The target is a chalcone isomerase domain-containing protein from Alteromonadaceae.

Target sequence: MLNFLSFNAGAQVSPVALQAHFDAPALVGKARLKVIFWDIYDASLIAPQGTFEENKPFALELKYLRDFKGKEIASRSVDEMRDLGMNDEVKLAKWYQEMQDIFPNVKEGEMITGVVDAENVSHFYLNETPLGKVHDKEFSIWFFDIWLSEETSEPEMRRQLLGLVK

Starting nanobody (VHH) binder, numbered sequentially: QLQLVETGGGLVKPGGSLRLSCVVSGFTLSDYYMAWVRQAPGKELEWVSDISGAGGKKYYADSVKGRFTISTDNAKNTLYLQMSSLKPEDTAVYYCARFNVIASSSRHYWGQGTQVTVSS

This is the structural model for those sequences.
Amino acid sequence: MLNFLSFNAGAQVSPVALQAHFDAPALVGKARLKVIFWDIYDASLIAPQGTFEENKPFALELKYLRDFKGKEIASRSVDEMRDLGMNDEVKLAKWYQEMQDIFPNVKEGEMITGVVDAENVSHFYLNETPLGKVHDKEFSIWFFDIWLSEETSEPEMRRQLLGLVK
Amino acid sequence: QLQLVETGGGLVKPGGSLRLSCVVSGFTLSDYYMAWVRQAPGKELEWVSDISGAGGKKYYADSVKGRFTISTDNAKNTLYLQMSSLKPEDTAVYYCARFNVIASSSRHYWGQGTQVTVSS
């Protein structure tokens, strides 16, 4: 008989899965994406010892508060990279296809986790289940810059994720 | 060309019913999150209801729950709002909207609106 404490309902990557990618995963910061009337997802940035550094691994967990198609997530991610200044449409088309192959439809309460490892490979999970990888350092930079760049379209969310607010 | 056209508004007595329609063109309705929002004279926009493109899950503001029903007919690319037990406070211009709600920046598309007036 298992006496494990159950995690909260909802789709979390287990601490063991994160430790496969980097040591001592701990929360850096949290934020909620709210657009007009809607709460879209809760985001958590996780990094070794809770300290984010650009040259170290990290994870971004997005717990969705609404249902979305994977196709829409992929399409909008390309739009956000383009808005940040990514201008190589051949690479964007390749990355769109890779994201379409990886991102499932998500339902309210489900979590997509993206992990950037020490080799700058992006690993994606739905809840605790691996979805796939993108072996492209440039993708890992541009994709996670959607949330983490100083040029992000949501600067308050960035500050919250990086732990730069009270 | 992306287009959303609302119809079905009108004058109705308290307790009455109306069905609003929103015909969309230029995109596939079921690929997107669709919503009804309303604006009473001199008031801010108020969310009424929305429906997910993935799985068709429906959400309602507390003020309309149990009285309004959102639905789609994907073959006709049409979003509906069935309104019943209408009250004077439901008087507003009703807009059909498509929202892109993924990352931090979004573009939203709105129709021209249809007037609903609930009065004796």

Every effect described here rests on how a model rates the interface it predicts, so structures and outcomes are computed, not measured.

What does A54P do in the binder's CDR2?

Prediction: Predicted affinity is about the same. Ala54 rests against the target's Phe68 and Lys69, and proline also reaches its Asp67 and Asn105. Elsewhere, binder Tyr32 gains a hydrogen bond to target Arg76, while binder Asp31 loses its salt bridge to Lys69, so the changes may cancel. The starting design remains the parent sequence, the best so far and the basis for the next mutant.

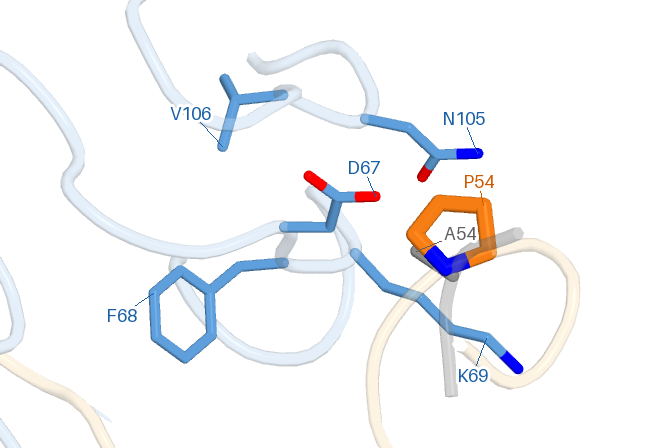
A54P is shown with the old side chain in gray, the new one in orange, and target residues including Asp67, Phe68, Lys69 and Asn105 in blue. Throughout, dashed lines are the polar contacts of just the one model drawn; only those that persist from model to model count as bonds in the text.

How does K57N, also in CDR2, affect the complex?

Prediction: It is predicted to destabilize the complex and is not kept. Lys57 forms a salt bridge with the target's Glu108, which a shorter, neutral asparagine cannot reproduce. That is a plausible cause, but the mutant cannot be placed reliably on the target, so its contacts are unknown.

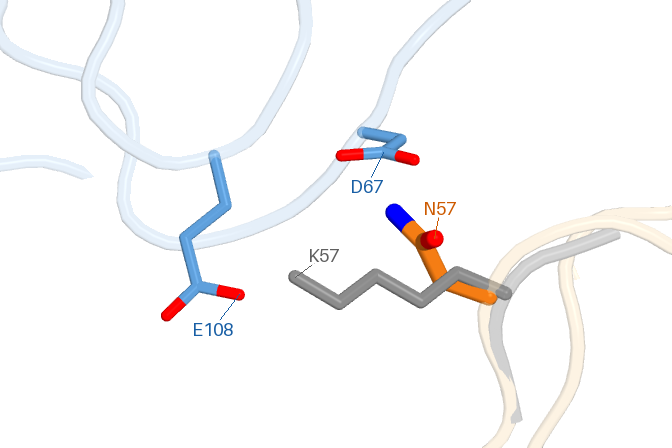
K57N is overlaid on the parent's pose beside target Asp67 and Glu108.

What happens with F99N in the binder's CDR3?

Prediction: Predicted affinity is lower, and the parent sequence stays. Phe99 lies against the target's Trp38, whereas the model finds no dependable arrangement for the mutant. A small polar amide is probably a poor partner for the broad, largely nonpolar indole ring.

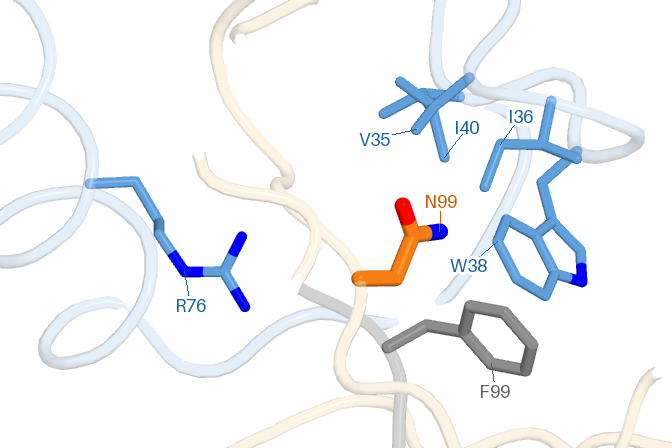
F99N appears with target Val35, Ile36, Trp38 and Ile40.

And what about F99I at the same position?

Prediction: This substitution is predicted to stabilize the complex. Isoleucine keeps the contact with target Trp38, while binder Tyr33 gains a backbone hydrogen bond to target Glu72 and binder Ile102 now meets target Glu80. Taken with the asparagine mutant, this suggests that the site needs a hydrophobic side chain, and that one more compact than phenylalanine lets its neighbors settle. F99I enters the parent sequence.

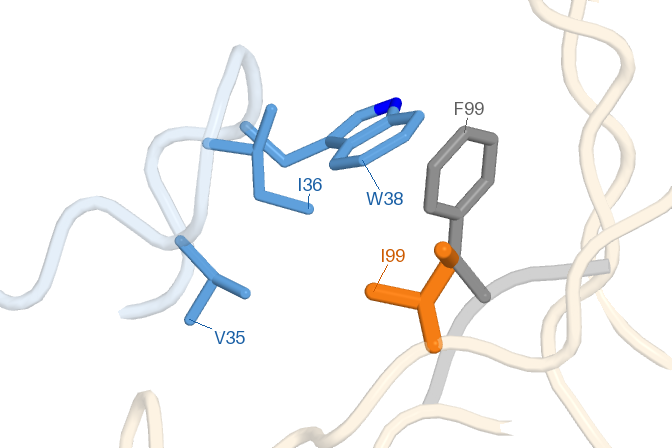
F99I is shown beside target Val35, Ile36 and Trp38.

What follows from combining V101I and H108N in CDR3?

Prediction: Predicted affinity is higher. Like the valine it replaces, Ile101 sits against the target's Phe68, Glu72 and Ile73, though it gives up Arg76. His108 leaned on target Val35, while Asn108 only grazes Val35 and Ile36. Binder Arg107 also gains a salt bridge to target Asp79. Isoleucine's extra carbon may fill the space beside the target helix better, but neither substitution is tested alone. Both are carried forward.

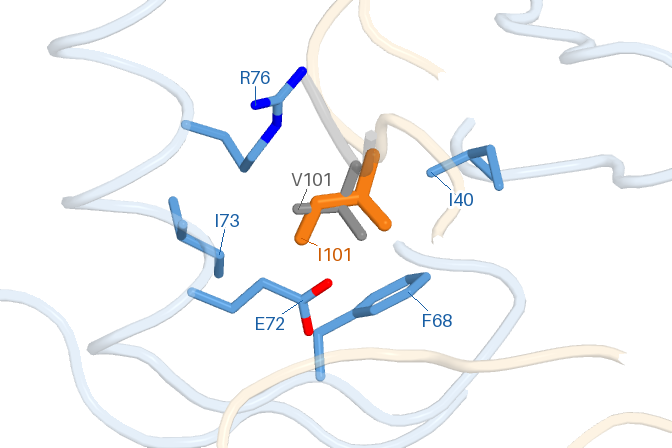
V101I is drawn among target Ile40, Phe68, Glu72, Ile73 and Arg76.

How does a mutant with Y33S in CDR1 and A54G in CDR2 fare?

Prediction: The pair is predicted to destabilize the complex and is set aside. Ser33 retains the backbone hydrogen bond to target Glu72, but loses tyrosine's hydrogen bond to target Arg66 and its packing against Arg66 and Phe68. Ala54 touched the target's Asp67, Phe68 and Lys69, whereas glycine hardly reaches Lys69. Both substitutions strip contact from the same target loop, so either could be responsible.

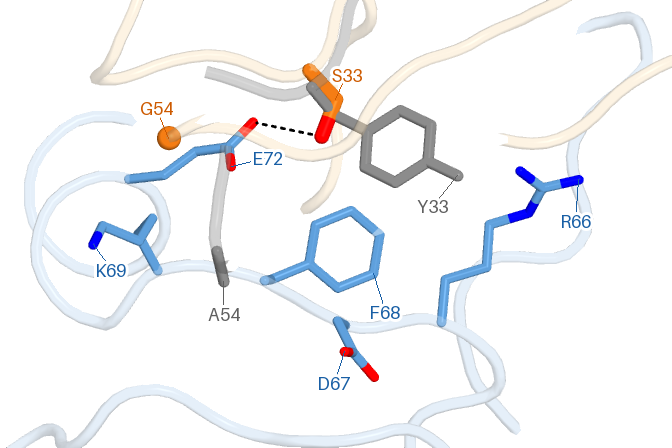
Y33S and A54G appear with target Arg66, Asp67, Phe68, Lys69 and Glu72.

What is the effect of A54R in CDR2 together with I101N in CDR3?

Prediction: Predicted affinity is much lower, and neither is kept. Despite its length, Arg54 only brushes target Lys69, giving up alanine's close fit to that loop. Asn101 stays against the target's Phe68, Glu72 and Ile73, adding a hydrogen bond to Glu72 and a backbone one to target Tyr64. These bonds may not repay the cost of burying an amide beside nonpolar residues, although the two substitutions cannot be judged separately.

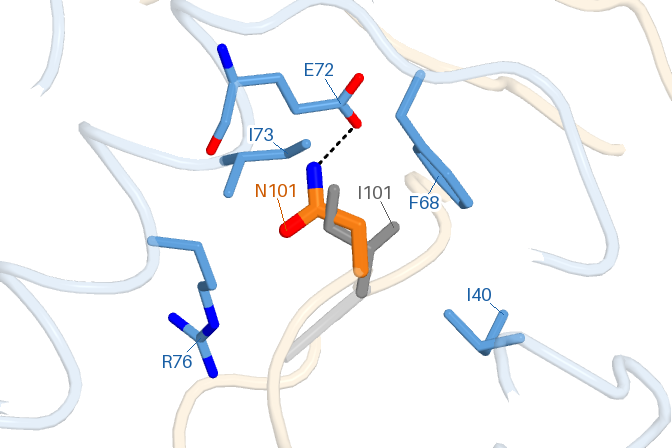
I101N is shown among target Ile40, Phe68, Glu72 and Ile73.

What if S52K in CDR2 is paired with N100Y in CDR3?

Prediction: They are predicted to destabilize the complex greatly. Lys52 trades serine's hydrogen bond to the backbone of target Asp67 for a salt bridge with target Glu72. Tyr100 lies against the target's Arg76 and Glu80 and bonds to the Arg76 backbone, but lacks asparagine's hydrogen bond to Glu80. Binder Ser30 and Asp31 also lose bonds to target Lys69 and Lys71, respectively, suggesting that added bulk at one or both sites shifts CDR1. The parent sequence is unchanged.

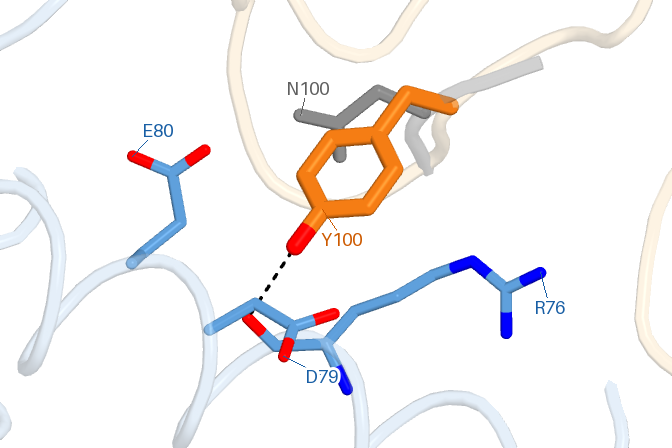
N100Y is drawn beside target Arg76, Asp79 and Glu80.

What do Y33H in CDR1 and I99R in CDR3 do together?

Prediction: Predicted affinity is far lower, so both are dropped. In the parent sequence, Tyr33 engages the target's Arg66, Phe68 and Glu72, and Ile99 rests on its Trp38. The mutant's placement is too uncertain to read contacts from. A charge at the hydrophobic position 99 could be costly, as could a smaller, more polar ring at 33.

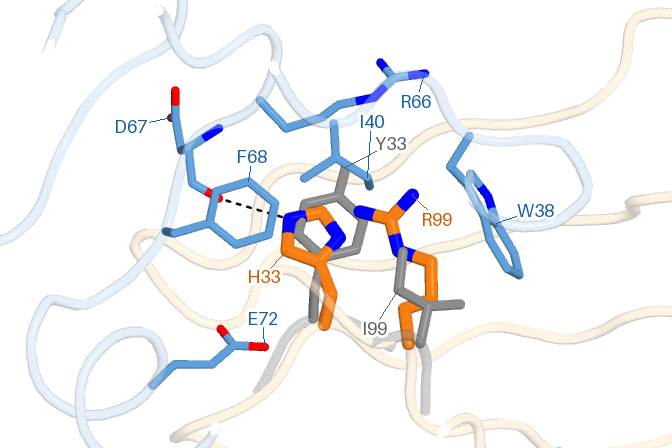
Y33H and I99R appear with target Trp38, Arg66, Phe68 and Glu72.

How does the complex respond to Y33F in CDR1?

Prediction: Removing the hydroxyl is predicted to stabilize the complex. Phe33 gives up target Arg66, hydrogen bond included, and packs against the target's Trp38 as well as Phe68, keeping the backbone bond to Glu72. Binder Gly53 also gains a hydrogen bond between its backbone and that of target Asp67. A nonpolar ring seems to suit these two aromatic neighbors well enough to outweigh the lost bond. Y33F joins the parent sequence.

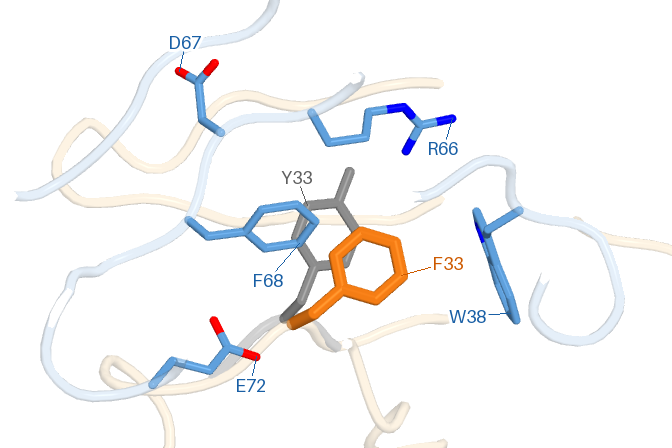
Y33F is shown with target Trp38, Arg66, Asp67, Phe68 and Glu72.

What does F33S then do at this position?

Prediction: Predicted affinity is much lower. Serine still touches target Phe68 and makes the backbone hydrogen bond to Glu72, but it no longer reaches target Trp38, and the bond from binder Gly53 to target Asp67 disappears. A small polar side chain probably leaves the ring's space unfilled. Phe33 stays.

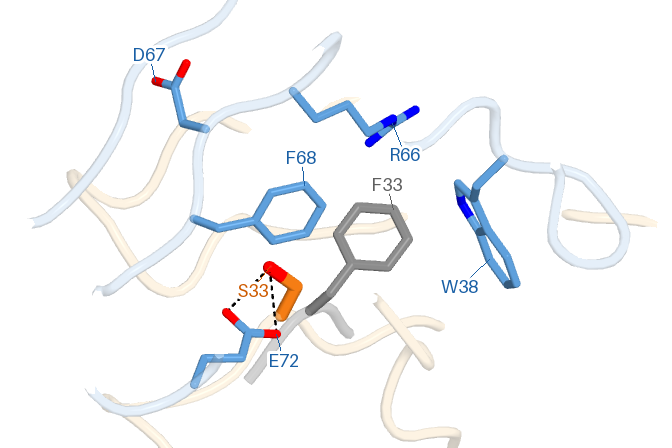
F33S is drawn near target Trp38, Phe68 and Glu72.

What comes of D50Q in CDR2?

Prediction: It is predicted to destabilize the complex severely. Asp50 both hydrogen bonds to the target's Trp38 and forms a salt bridge with its Arg66. Glutamine preserves the hydrogen bond but has no charge for the bridge, and binder Ser52 and Gly53 lose their hydrogen bonds to target Asp67. A new salt bridge from binder Lys57 to Asp67 apparently cannot compensate. The site seems to favor a short acidic side chain, and Asp50 is retained.

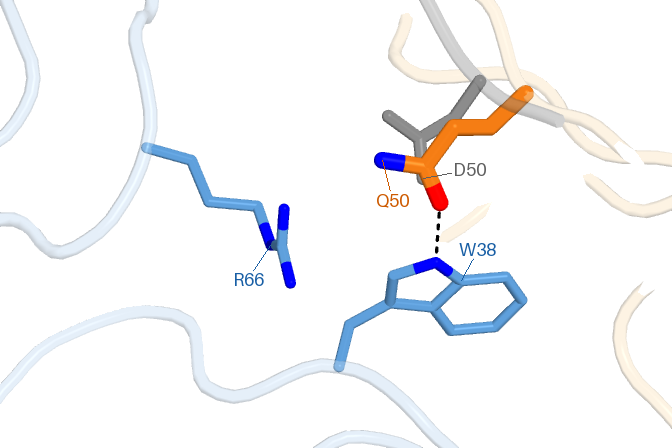
D50Q appears beside target Trp38 and Arg66.

How does A103T in CDR3 compare with the parent sequence?

Prediction: Predicted affinity is essentially unchanged. Ala103 touches target Glu154, and threonine keeps that contact while adding hydrogen bonds to the target's Glu80 and Ser153. Binder Ser105 bonds to Ser153 too. Such polar contacts may simply replace bonds to water, leaving little net gain. The mutant is not adopted.

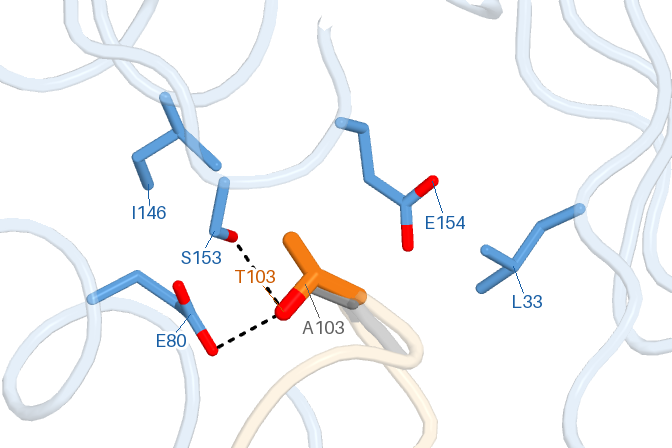
A103T is shown with target Glu80, Ser153 and Glu154.

What is the result of Y59D in CDR2?

Prediction: The complex is predicted to be about as stable as before. Tyr59 lies along target Arg66 and hydrogen bonds to target Glu108, whereas aspartate forms a salt bridge with Arg66. One way of engaging the arginine seems roughly as useful as the other, even with backbone bonds lost at binder Ser30 and Gly53. The parent sequence keeps Tyr59.

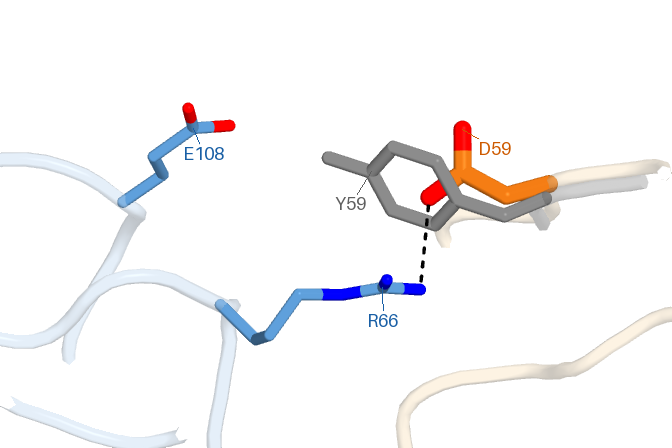
Y59D is drawn beside target Arg66 and Glu108.

Back in CDR1, what happens with F33L?

Prediction: Predicted affinity is far lower, and Phe33 is kept. Leucine still contacts the target's Trp38 and Phe68, but the backbone hydrogen bond to target Glu72 is gone. Since serine retains that bond and also fares poorly, the bond alone cannot explain the position's preference. A large, flat ring probably fits these aromatic partners in a way that a branched chain does not.

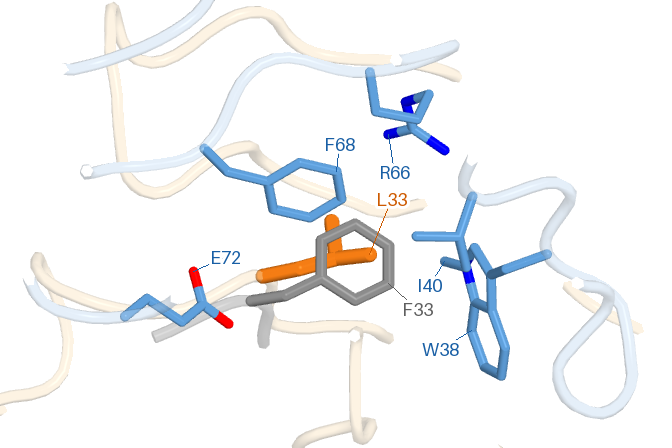
F33L appears among target Trp38, Ile40, Phe68 and Glu72.

What if A103T is combined with R107G in CDR3?

Prediction: Together they are predicted to stabilize the complex. Thr103 again adds hydrogen bonds to target Glu80 and Ser153. Arg107 formed salt bridges with the target's Asp79 and Asp83, while glycine makes only glancing contact with its Arg76. Because A103T alone is neutral in the same parent sequence, the gain points to R107G, by itself or in concert with threonine. The contacts do not readily explain it, though glycine may let the loop relax, and binder Asn100 gains a hydrogen bond to Arg76. Both substitutions are carried forward.

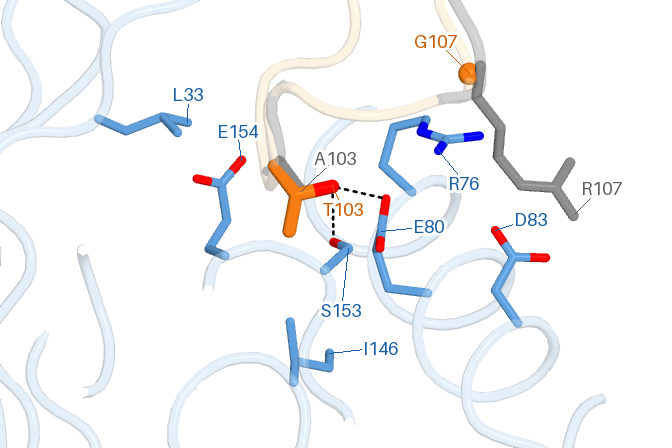
A103T and R107G are shown with target Arg76, Glu80, Asp83, Ser153 and Glu154.

What does S106E do in the same loop?

Prediction: Predicted affinity hardly moves. Ser106 only skims the target's Arg76 and Asp83, and glutamate brings a negative charge close to the likewise negative Asp83. Any repulsion may be softened by water at this loosely packed spot. The parent sequence keeps serine.

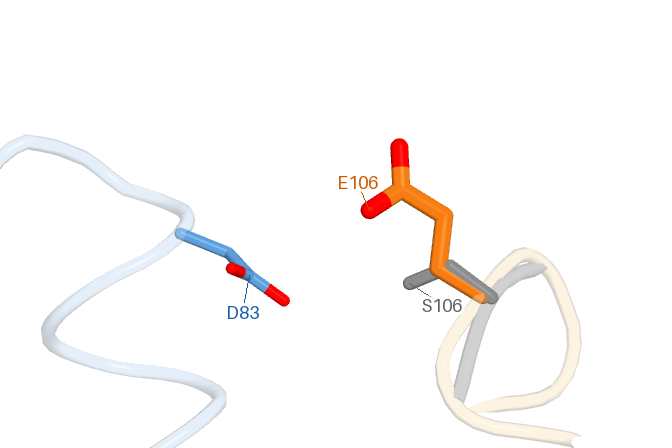
S106E is drawn beside target Asp83.

Which design comes out best overall?

Prediction: The mutant carrying Y33F, F99I, V101I, A103T, R107G and H108N does. Its predicted affinity is much higher than that of the starting design, and its interface is modelled with confidence.

Final sequence: QLQLVETGGGLVKPGGSLRLSCVVSGFTLSDYFMAWVRQAPGKELEWVSDISGAGGKKYYADSVKGRFTISTDNAKNTLYLQMSSLKPEDTAVYYCARINIITSSSGNYWGQGTQVTVSS

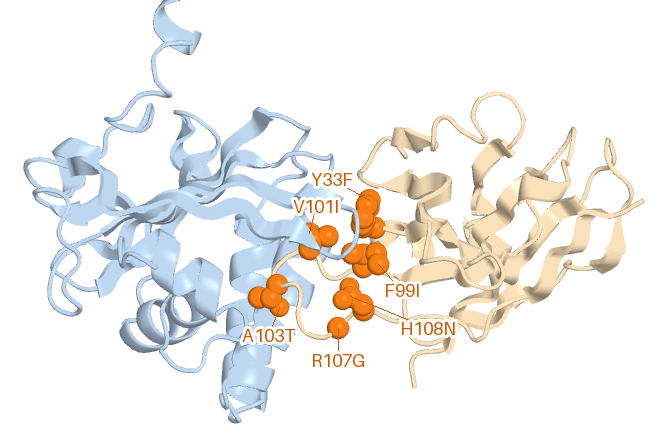
The whole final complex is shown with the target in pale blue, the binder in pale orange, and side chains that differ from the start as orange spheres.

What does this target want from a binder?

The predictions favor a hydrophobic center over the target's Trp38 and Phe68. Binder position 33 does best with phenylalanine, which touches both. Position 99 prefers isoleucine against Trp38, and Ile101 sits against Phe68 and the adjoining helix, though its own contribution is not isolated. The binder's framework residues Val37, Leu45 and Trp47 cover target Phe37, but are never varied.

Around that center, the predictions favor a short acid at binder position 50 for target Arg66 and Trp38, and lysine at 57 for target Glu108. In CDR3, the binder's Asn100 and Thr103 offer compact hydrogen bonding groups to target Glu80, and glycine is preferred at 107 when Thr103 is present. There is room for proline at 54, aspartate at 59 and glutamate at 106.

They disfavor serine or leucine at binder position 33, a polar side chain at 99, and neutral amides at 50 or 57. On the evidence of paired substitutions only, they also argue against bulky residues at 52 and 100, and against Arg54 with Asn101. Extra hydrogen bonds or salt bridges do not by themselves ensure higher predicted affinity.